# Nanobody mutations at the interface with a U2A'/phosphoprotein 32 family protein

The target was a metazoan U2A'/phosphoprotein 32 family A C-terminal domain-containing protein, possibly a single domain of it: MARITEELIRRRSEHNNLEITTLEEISLHQQDIEKIEHLDKWCRNLKILYLQSNLIPKIENVGRLKYLEYLNLALNNITKVENLSGCESLQKLDFTVNFIGDLLSVESLKVNEHLKEM

The starting binder was a 120-residue nanobody (VHH): EVQLVESGGGLVQAGGSLRLSCAASGFTFGILKMTWYRQAPGKEREWVAAILSEGNIAYADSVKGRFTISRDNSKNTVYLQMNSLKPEDTAVYYCNVRLRLPSGRVDQYWGQGTQVTVSS

Structure prediction before any mutation:
Amino acid sequence: MARITEELIRRRSEHNNLEITTLEEISLHQQDIEKIEHLDKWCRNLKILYLQSNLIPKIENVGRLKYLEYLNLALNNITKVENLSGCESLQKLDFTVNFIGDLLSVESLKVNEHLKEM
Amino acid sequence: EVQLVESGGGLVQAGGSLRLSCAASGFTFGILKMTWYRQAPGKEREWVAAILSEGNIAYADSVKGRFTISRDNSKNTVYLQMNSLKPEDTAVYYCNVRLRLPSGRVDQYWGQGTQVTVSS
């Protein structure tokens, strides 16, 4: 089990010269991450976020990612689709192979006006 | 202790078939999800196919239509039937399970992997 840290983000930002504030794309897949955090504060310019194959139980702390276009949360432990209304640019969302038990929660995506793929 | 044992890997010609098995033991809880992953030399590990406890199944686009995941709950065993194999399918294949612990936390366990080599 692991948490997102500035060090982890910086190590995964080599394609951006280790600069995290201007980062538009990051892959944090398969890092044993247990919670989404800090990205909406430290990496506000993200357009593409790979978080697949982690241990994340809840979608949270992404609401300030205004430019986020693609979010991959496949193969996590998520039970409810929620907290995505602030991702105003979201076009593609992958939550395949999670534990969605509240299927009505998918209706919360109605407010994501640009969403084209799930 | 939770143990996962993969078997069924080997060398096969392109266009051929293999059937992988993953037998899980060492727990008193039901498996929530069983997933096959693979890792080719020099590449990052990627998911291939998954089956949830309620029976829902998903495949990665690269294998859809060629691979079939199934399970035998009486044996706590998941299978991966791999048909129409291509050299690009060459990888070590890993079984992954997720279990709910008594604490309510979901944790995961990995097998040691089985090599699949597809020759042209």
């Amino acid at each position: 089990m692991a948490r997102i840290t500035e060090e982890l983000i910086r190590r995964r930002s080599e394609h951006n010269n280790l600069e995290i504030t201007t980062l538009e794309e990051i892959s944090l897949h398969q890092q044993d991450i247990e919670k989404i955090e800090h990205l909406d504060k430290w990496c506000r310019n993200l357009k593409i976020l790979y978080l697949q194959s982690n241990l994340i139980p809840k979608i949270e702390n992404v609401g300030r990612l205004k430019y986020l276009e693609y979010l991959n949360l496949a193969l996590n432990n998520i039970t409810k689709v929620e907290n995505l209304s602030g991702c105003e640019s979201l076009q593609k969302l992958d939550f395949t192979v999670n534990f969605i038990g509240d299927l009505l929660s998918v209706e919360s995506l109605k407010v994501n006006e640009h969403l084209k793929e799930m | 202790e939770v143990q996962l044992v993969e078997s069924g890997g080997g060398l096969v010609q392109a266009g051929g078939s293999l059937r992988l098995s993953c037998a899980a033991s060492g727990f008193t809880f039901g498996i929530l999800k069983m997933t096959w992953y693979r890792q080719a030399p020099g590449k990052e590990r990627e998911w291939v196919a998954a089956i949830l406890s309620e029976g829902n199944i998903a495949y990665a686009d690269s294998v859809k239509g060629r691979f079939t995941i199934s399970r035998d709950n009486s044996k706590n065993t998941v299978y991966l039937q791999m048909n129409s194999l291509k050299p690009e399918d060459t990888a070590v294949y890993y079984c992954n399970v997720r279990l709910r612990l008594p604490s309510g936390r979901v944790d995961q366990y990995w097998g040691q992997g089985t090599q699949v080599t597809v020759s042209s």

All structures and binding outcomes were computed predictions, not measurements. Residues are numbered sequentially along each chain, not by an antibody scheme.

The site lay mostly on target loops. Target L75, V97 and F99 offered a hydrophobic surface to the nanobody's CDR1, CDR2 and framework W47. CDR3 met a more polar stretch around target N54 and N77 and extended to target M1 and D32. Framework residues also reached target R12, H29, Q30 and S53. Each design was made from the best one so far, the incumbent, and compared with it.

## CDR2 and the centre of the site

The first design changed L to Y at position 52 and A to V at position 58, and lost heavily to the incumbent on predicted affinity. In CDR2, L52 had rested against target F99, while A58 only grazed target T96 and V97. The variant could not be placed reliably on the target, so its contacts offered no explanation.

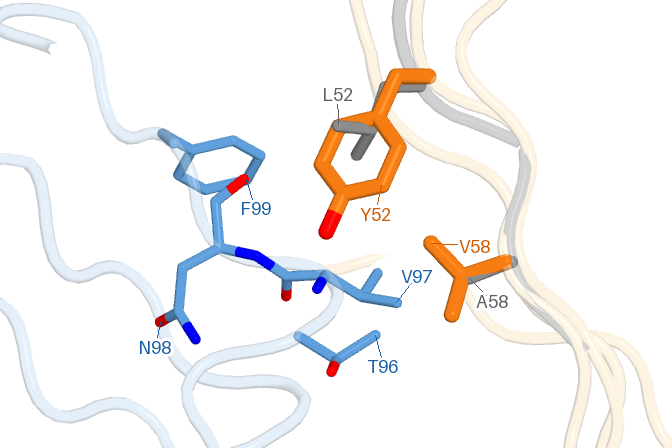
L to Y at position 52 and A to V at position 58, overlaid on the earlier pose, with old side chains gray, new ones orange and target T96, V97, N98 and F99 blue. Throughout, dashed lines are the polar contacts of just the one model drawn; the discussion ignores those that don't recur across predictions.

Given L to V at position 52 and R to K at position 98, the next design was expected to fall far short of the incumbent in binding. R98 in CDR3 had hydrogen-bonded to target N77 and the backbones of target N54 and L75. No dependable pose emerged. Lysine keeps the charge but lacks arginine's spread of hydrogen-bond donors, and valine has less reach toward target F99, so either could have contributed.

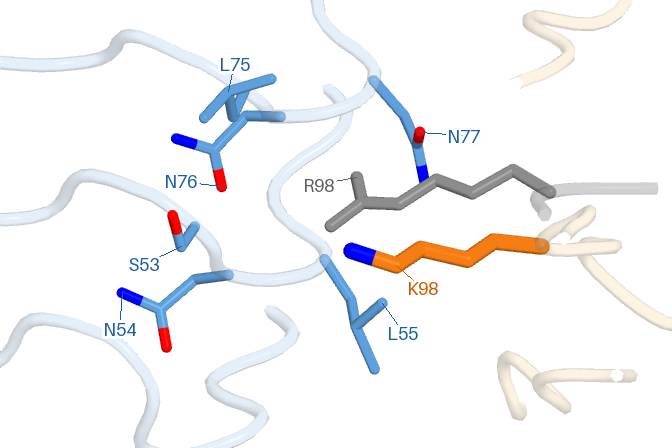
R to K at position 98, with target N54, L55, L75 and N77.

## CDR1 and the flank of CDR3

For T to Q at position 35 with R to K at position 105, the predicted change in binding was a large increase. Binder K105 kept the arginine's contact with target M1 and added a salt bridge to target E34, whereas Q35 in CDR1 only brushed target L75, against which threonine had packed. Binder V106 gained a backbone hydrogen bond to target N77, although binder E44 lost its salt bridge to target R12. The new charge pair was a plausible cause, but neither mutation was tested alone. Both were carried forward.

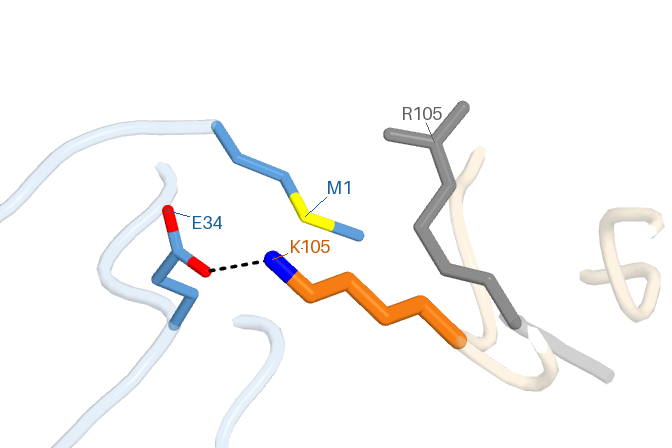
R to K at position 105, with target M1 and E34.

Substituting K to L at position 33 and Q to R at position 108 was roughly neutral for modelled affinity. In CDR1, L33 gave up lysine's hydrogen bond to the target V97 backbone and lay against target V97 and F99. In CDR3, R108 turned a hydrogen bond with target D32 into a salt bridge. The incumbent was retained.

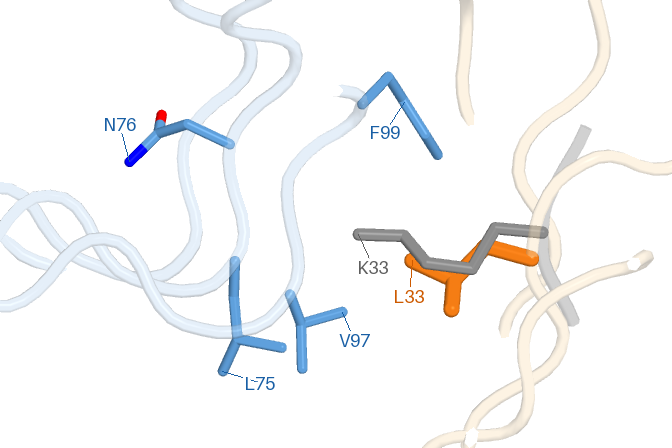
K to L at position 33, with target L75, N76, V97 and F99.

Against the same incumbent, K to L at position 33 alone won on predicted affinity. The leucine again touched target V97 and F99, suggesting that this surface preferred a nonpolar partner to a charged one. By comparison, binder R108 appeared to have cancelled the benefit in the preceding design, despite its salt bridge. Binder L33 was kept.

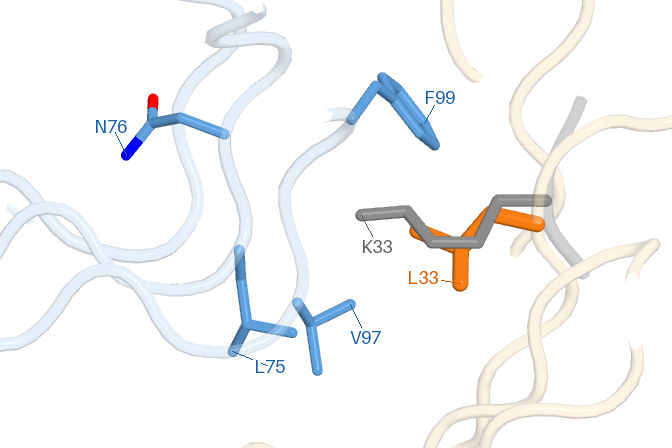
K to L at position 33, beside target L75, N76, V97 and F99.

## The polar centre around target N77

With R to L at position 98 and K to R at position 105, the design was expected to bind far less well than the incumbent. It had no reliable pose. A leucine side chain cannot supply the hydrogen bonds of binder R98, and the reversion put the salt bridge to target E34 at risk. Since the starting nanobody had docked with R105, position 98 was the stronger suspect.

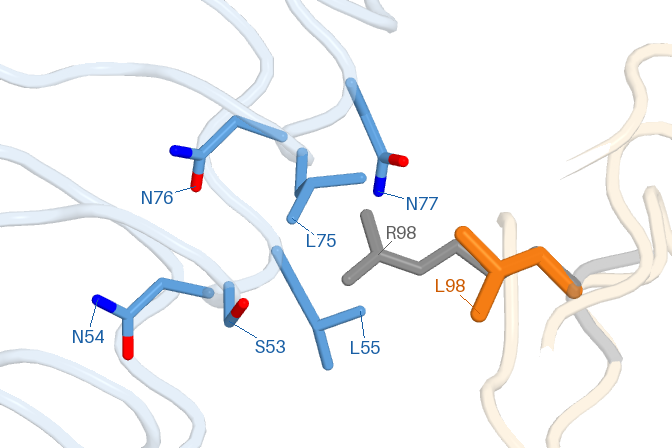
R to L at position 98, overlaid on the earlier pose with target N54, L75 and N77.

## The hydrophobic patch at target V97 and F99

The computed effect of L to W at position 52 with D to E at position 107 was a large decrease in binding. Binder W52 kept contact with target F99, reached target V97 and hydrogen-bonded to the target N98 backbone. Binder D107 had only skimmed target L55, and E107 found no steady partner. Losses elsewhere included the bond from binder V106 to target N77, so the bulky ring may have gained its contacts at the expense of the wider fit.

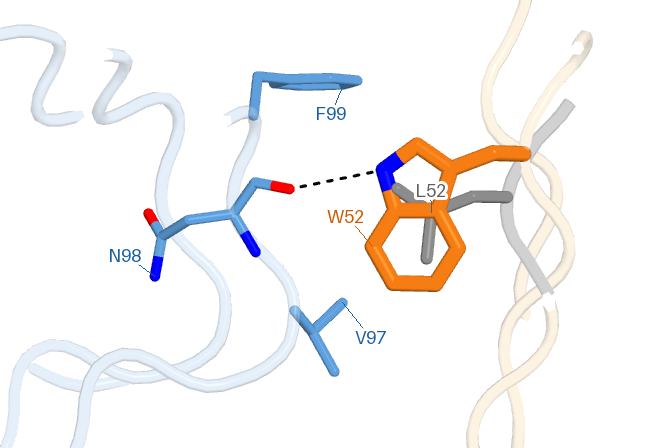
L to W at position 52, with target V97, N98 and F99.

Mutating L to R at position 33 and V to L at position 106 reduced predicted affinity. Binder R33 added contact with target L75 and hydrogen bonds to the backbones of target N76 and V97. Binder L106 kept the backbone bond to target N77 and also reached target F99. Returning a charge to the hydrophobic patch may have cost more than these contacts repaid.

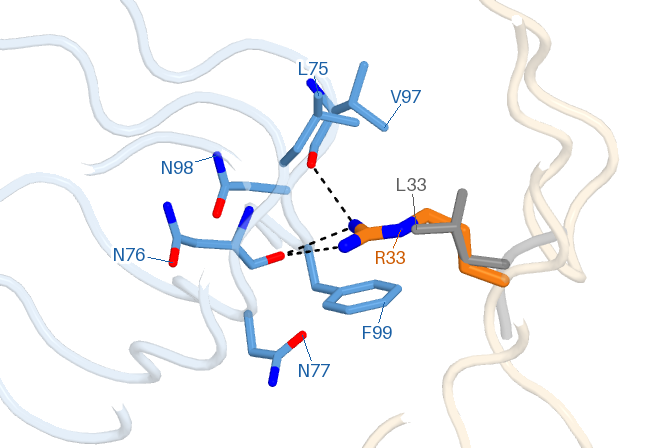
L to R at position 33, with target L75, N76, V97 and F99.

The design with only L to V at position 32 lost to the incumbent on modelled affinity by a wide margin. L32 in CDR1 had leaned on target F99, and the variant settled into no credible pose. Valine is also hydrophobic, so leucine's length or shape probably mattered.

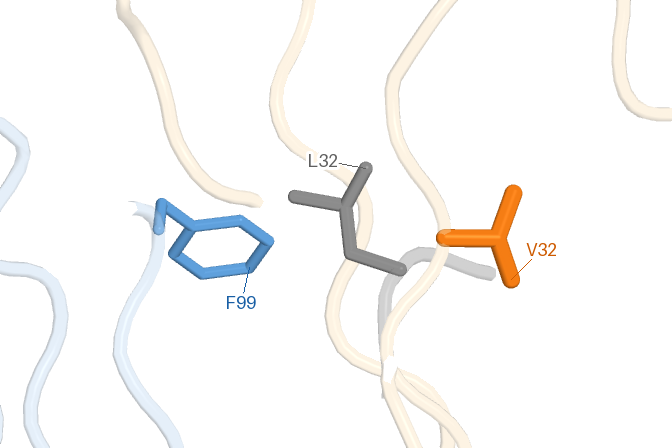
L to V at position 32, with target F99.

Given A to S at position 50 and L to F at position 52, the design was expected to surpass the incumbent in binding. Binder F52 spread across target V97, N98 and F99, where leucine had met only F99. Binder S50 largely gave up alanine's contact with target V97, while framework W47 regained contact there. A flat, nonpolar ring plausibly suited the patch, though its contribution was not separated from the serine's. Both mutations entered the incumbent.

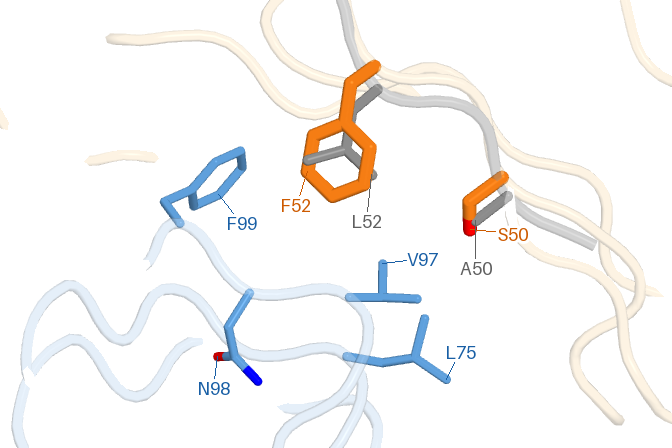
L to F at position 52 and A to S at position 50, with target L75, V97, N98 and F99.

## The target backbone at N54 and L75

For L to N at position 32 with R to D at position 98, predicted binding decreased sharply. No trustworthy pose was found. Asparagine made a partner of target F99 polar, while aspartate offered a negative charge to backbone carbonyls that had presumably accepted arginine's hydrogen bonds.

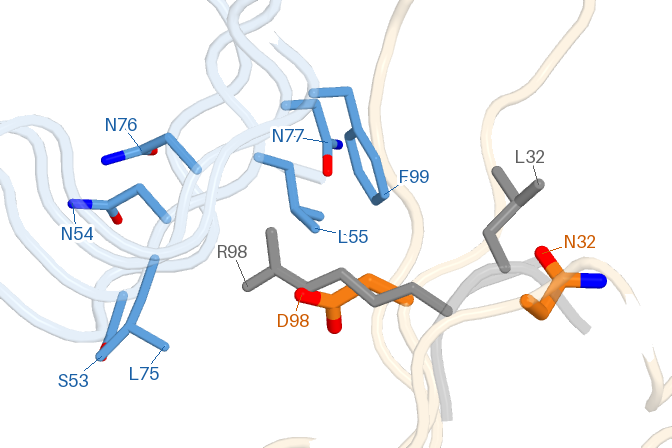
R to D at position 98 and L to N at position 32, overlaid on the earlier pose with target N54, L75, N77 and F99.

The single substitution of R to S at position 98 greatly reduced modelled affinity. It also left the pose uncertain, and so isolated the importance of the arginine. Serine can hydrogen-bond, but was probably too short to bridge target N54, L75 and N77.

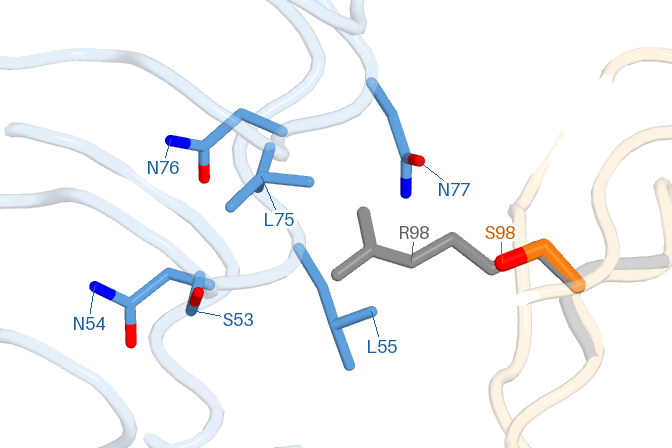
R to S at position 98, overlaid on the earlier pose with target N54, L75 and N77.

Against the incumbent, Q to L at position 35 with R to W at position 98 lost badly on predicted affinity. The variant could not be placed with confidence. Binder Q35 had made only marginal contact, so the likelier cause was that tryptophan's bulk could not replace arginine's hydrogen bonds.

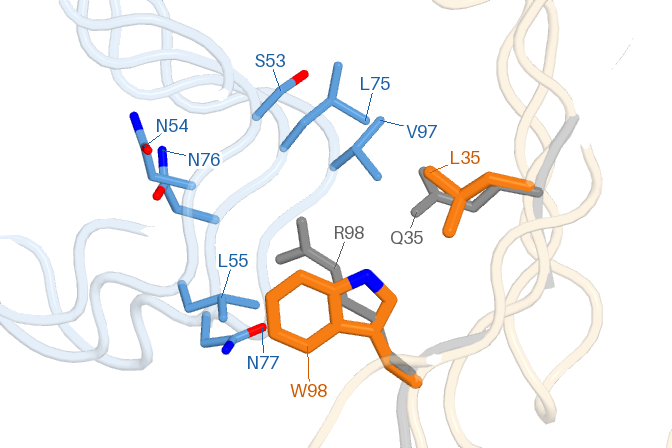
R to W at position 98 and Q to L at position 35, overlaid on the earlier pose with target N54, L75, N77 and V97.

## The side chains surrounding target F99

With L to A at position 32 and F to A at position 52, binding was expected to fall far below the incumbent's. Both original side chains had covered target F99, and methyl groups probably left it exposed. No reliable pose remained.

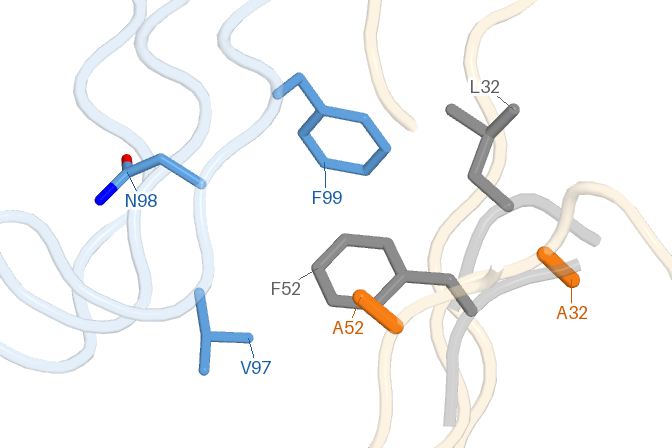
F to A at position 52 and L to A at position 32, with target V97, N98 and F99.

The computed change for L to G at position 32 and F to G at position 52 was a large drop in binding. The pose was again unresolved. Glycine removed both side chains from the patch and may also have loosened the two binder loops.

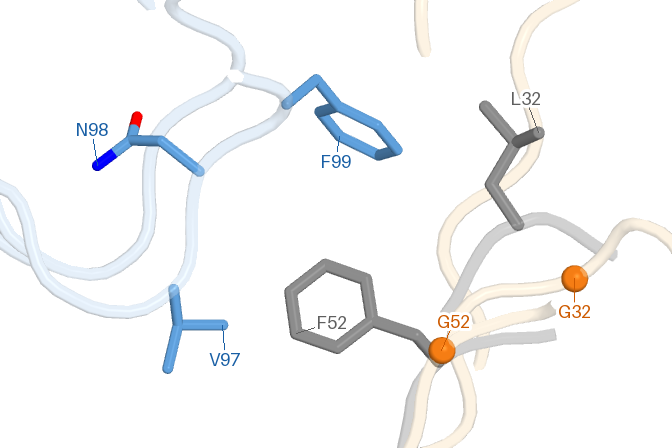
F to G at position 52 and L to G at position 32, with target V97, N98 and F99.

Substituting L to E at position 33 and K to R at position 105 strongly reduced predicted affinity. No convincing pose was obtained. A carboxylate was probably a poor replacement for leucine against target V97 and F99, though losing the lysine that paired with target E34 could also have contributed.

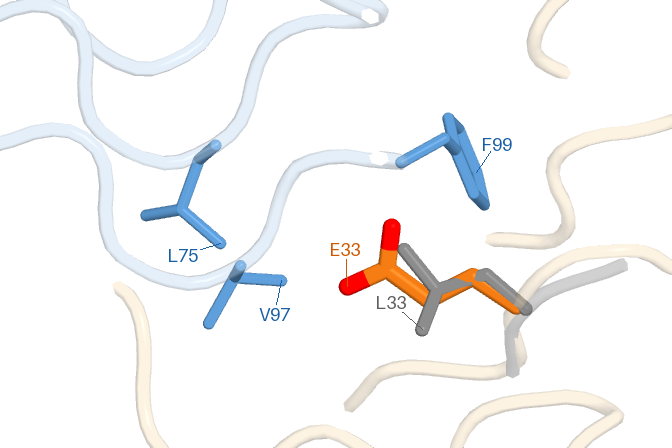
L to E at position 33, overlaid on the earlier pose with target L75, V97 and F99.

## The whole interface

The best design combined T to Q at position 35, R to K at position 105, K to L at position 33, A to S at position 50 and L to F at position 52. Its interface was confidently modelled, and it was predicted to bind far better than the starting nanobody.

Its sequence was: EVQLVESGGGLVQAGGSLRLSCAASGFTFGILLMQWYRQAPGKEREWVASIFSEGNIAYADSVKGRFTISRDNSKNTVYLQMNSLKPEDTAVYYCNVRLRLPSGKVDQYWGQGTQVTVSS

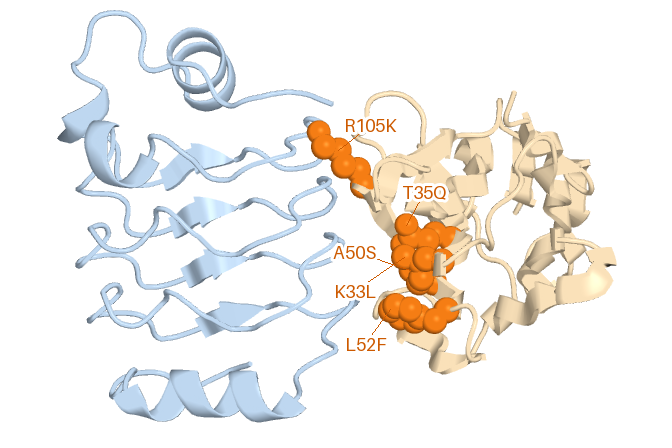
The final complex, with the target pale blue, the binder pale orange and side chains that differ from the start as orange spheres.

The predictions favored nonpolar cover for target V97 and F99, with leucine at binder positions 32 and 33 and phenylalanine at 52. In CDR3 they favored arginine at 98, bonding to target N77 and nearby backbone, and lysine at 105, facing target E34. The gains with binder F52 and K105 came alongside S50 and Q35, respectively. Hydrogen bonds from binder Y37, E44, R45, V106 and Q108, with packing by W47 and D107, completed the interface.

They disfavored every design that replaced binder R98 or L32, or put a charge back at position 33. Small residues, tyrosine and tryptophan at position 52 also fared poorly, though always with a second mutation. Additional contacts alone did not ensure better predicted binding, which appeared to depend on matching side-chain size and polarity to the local target surface.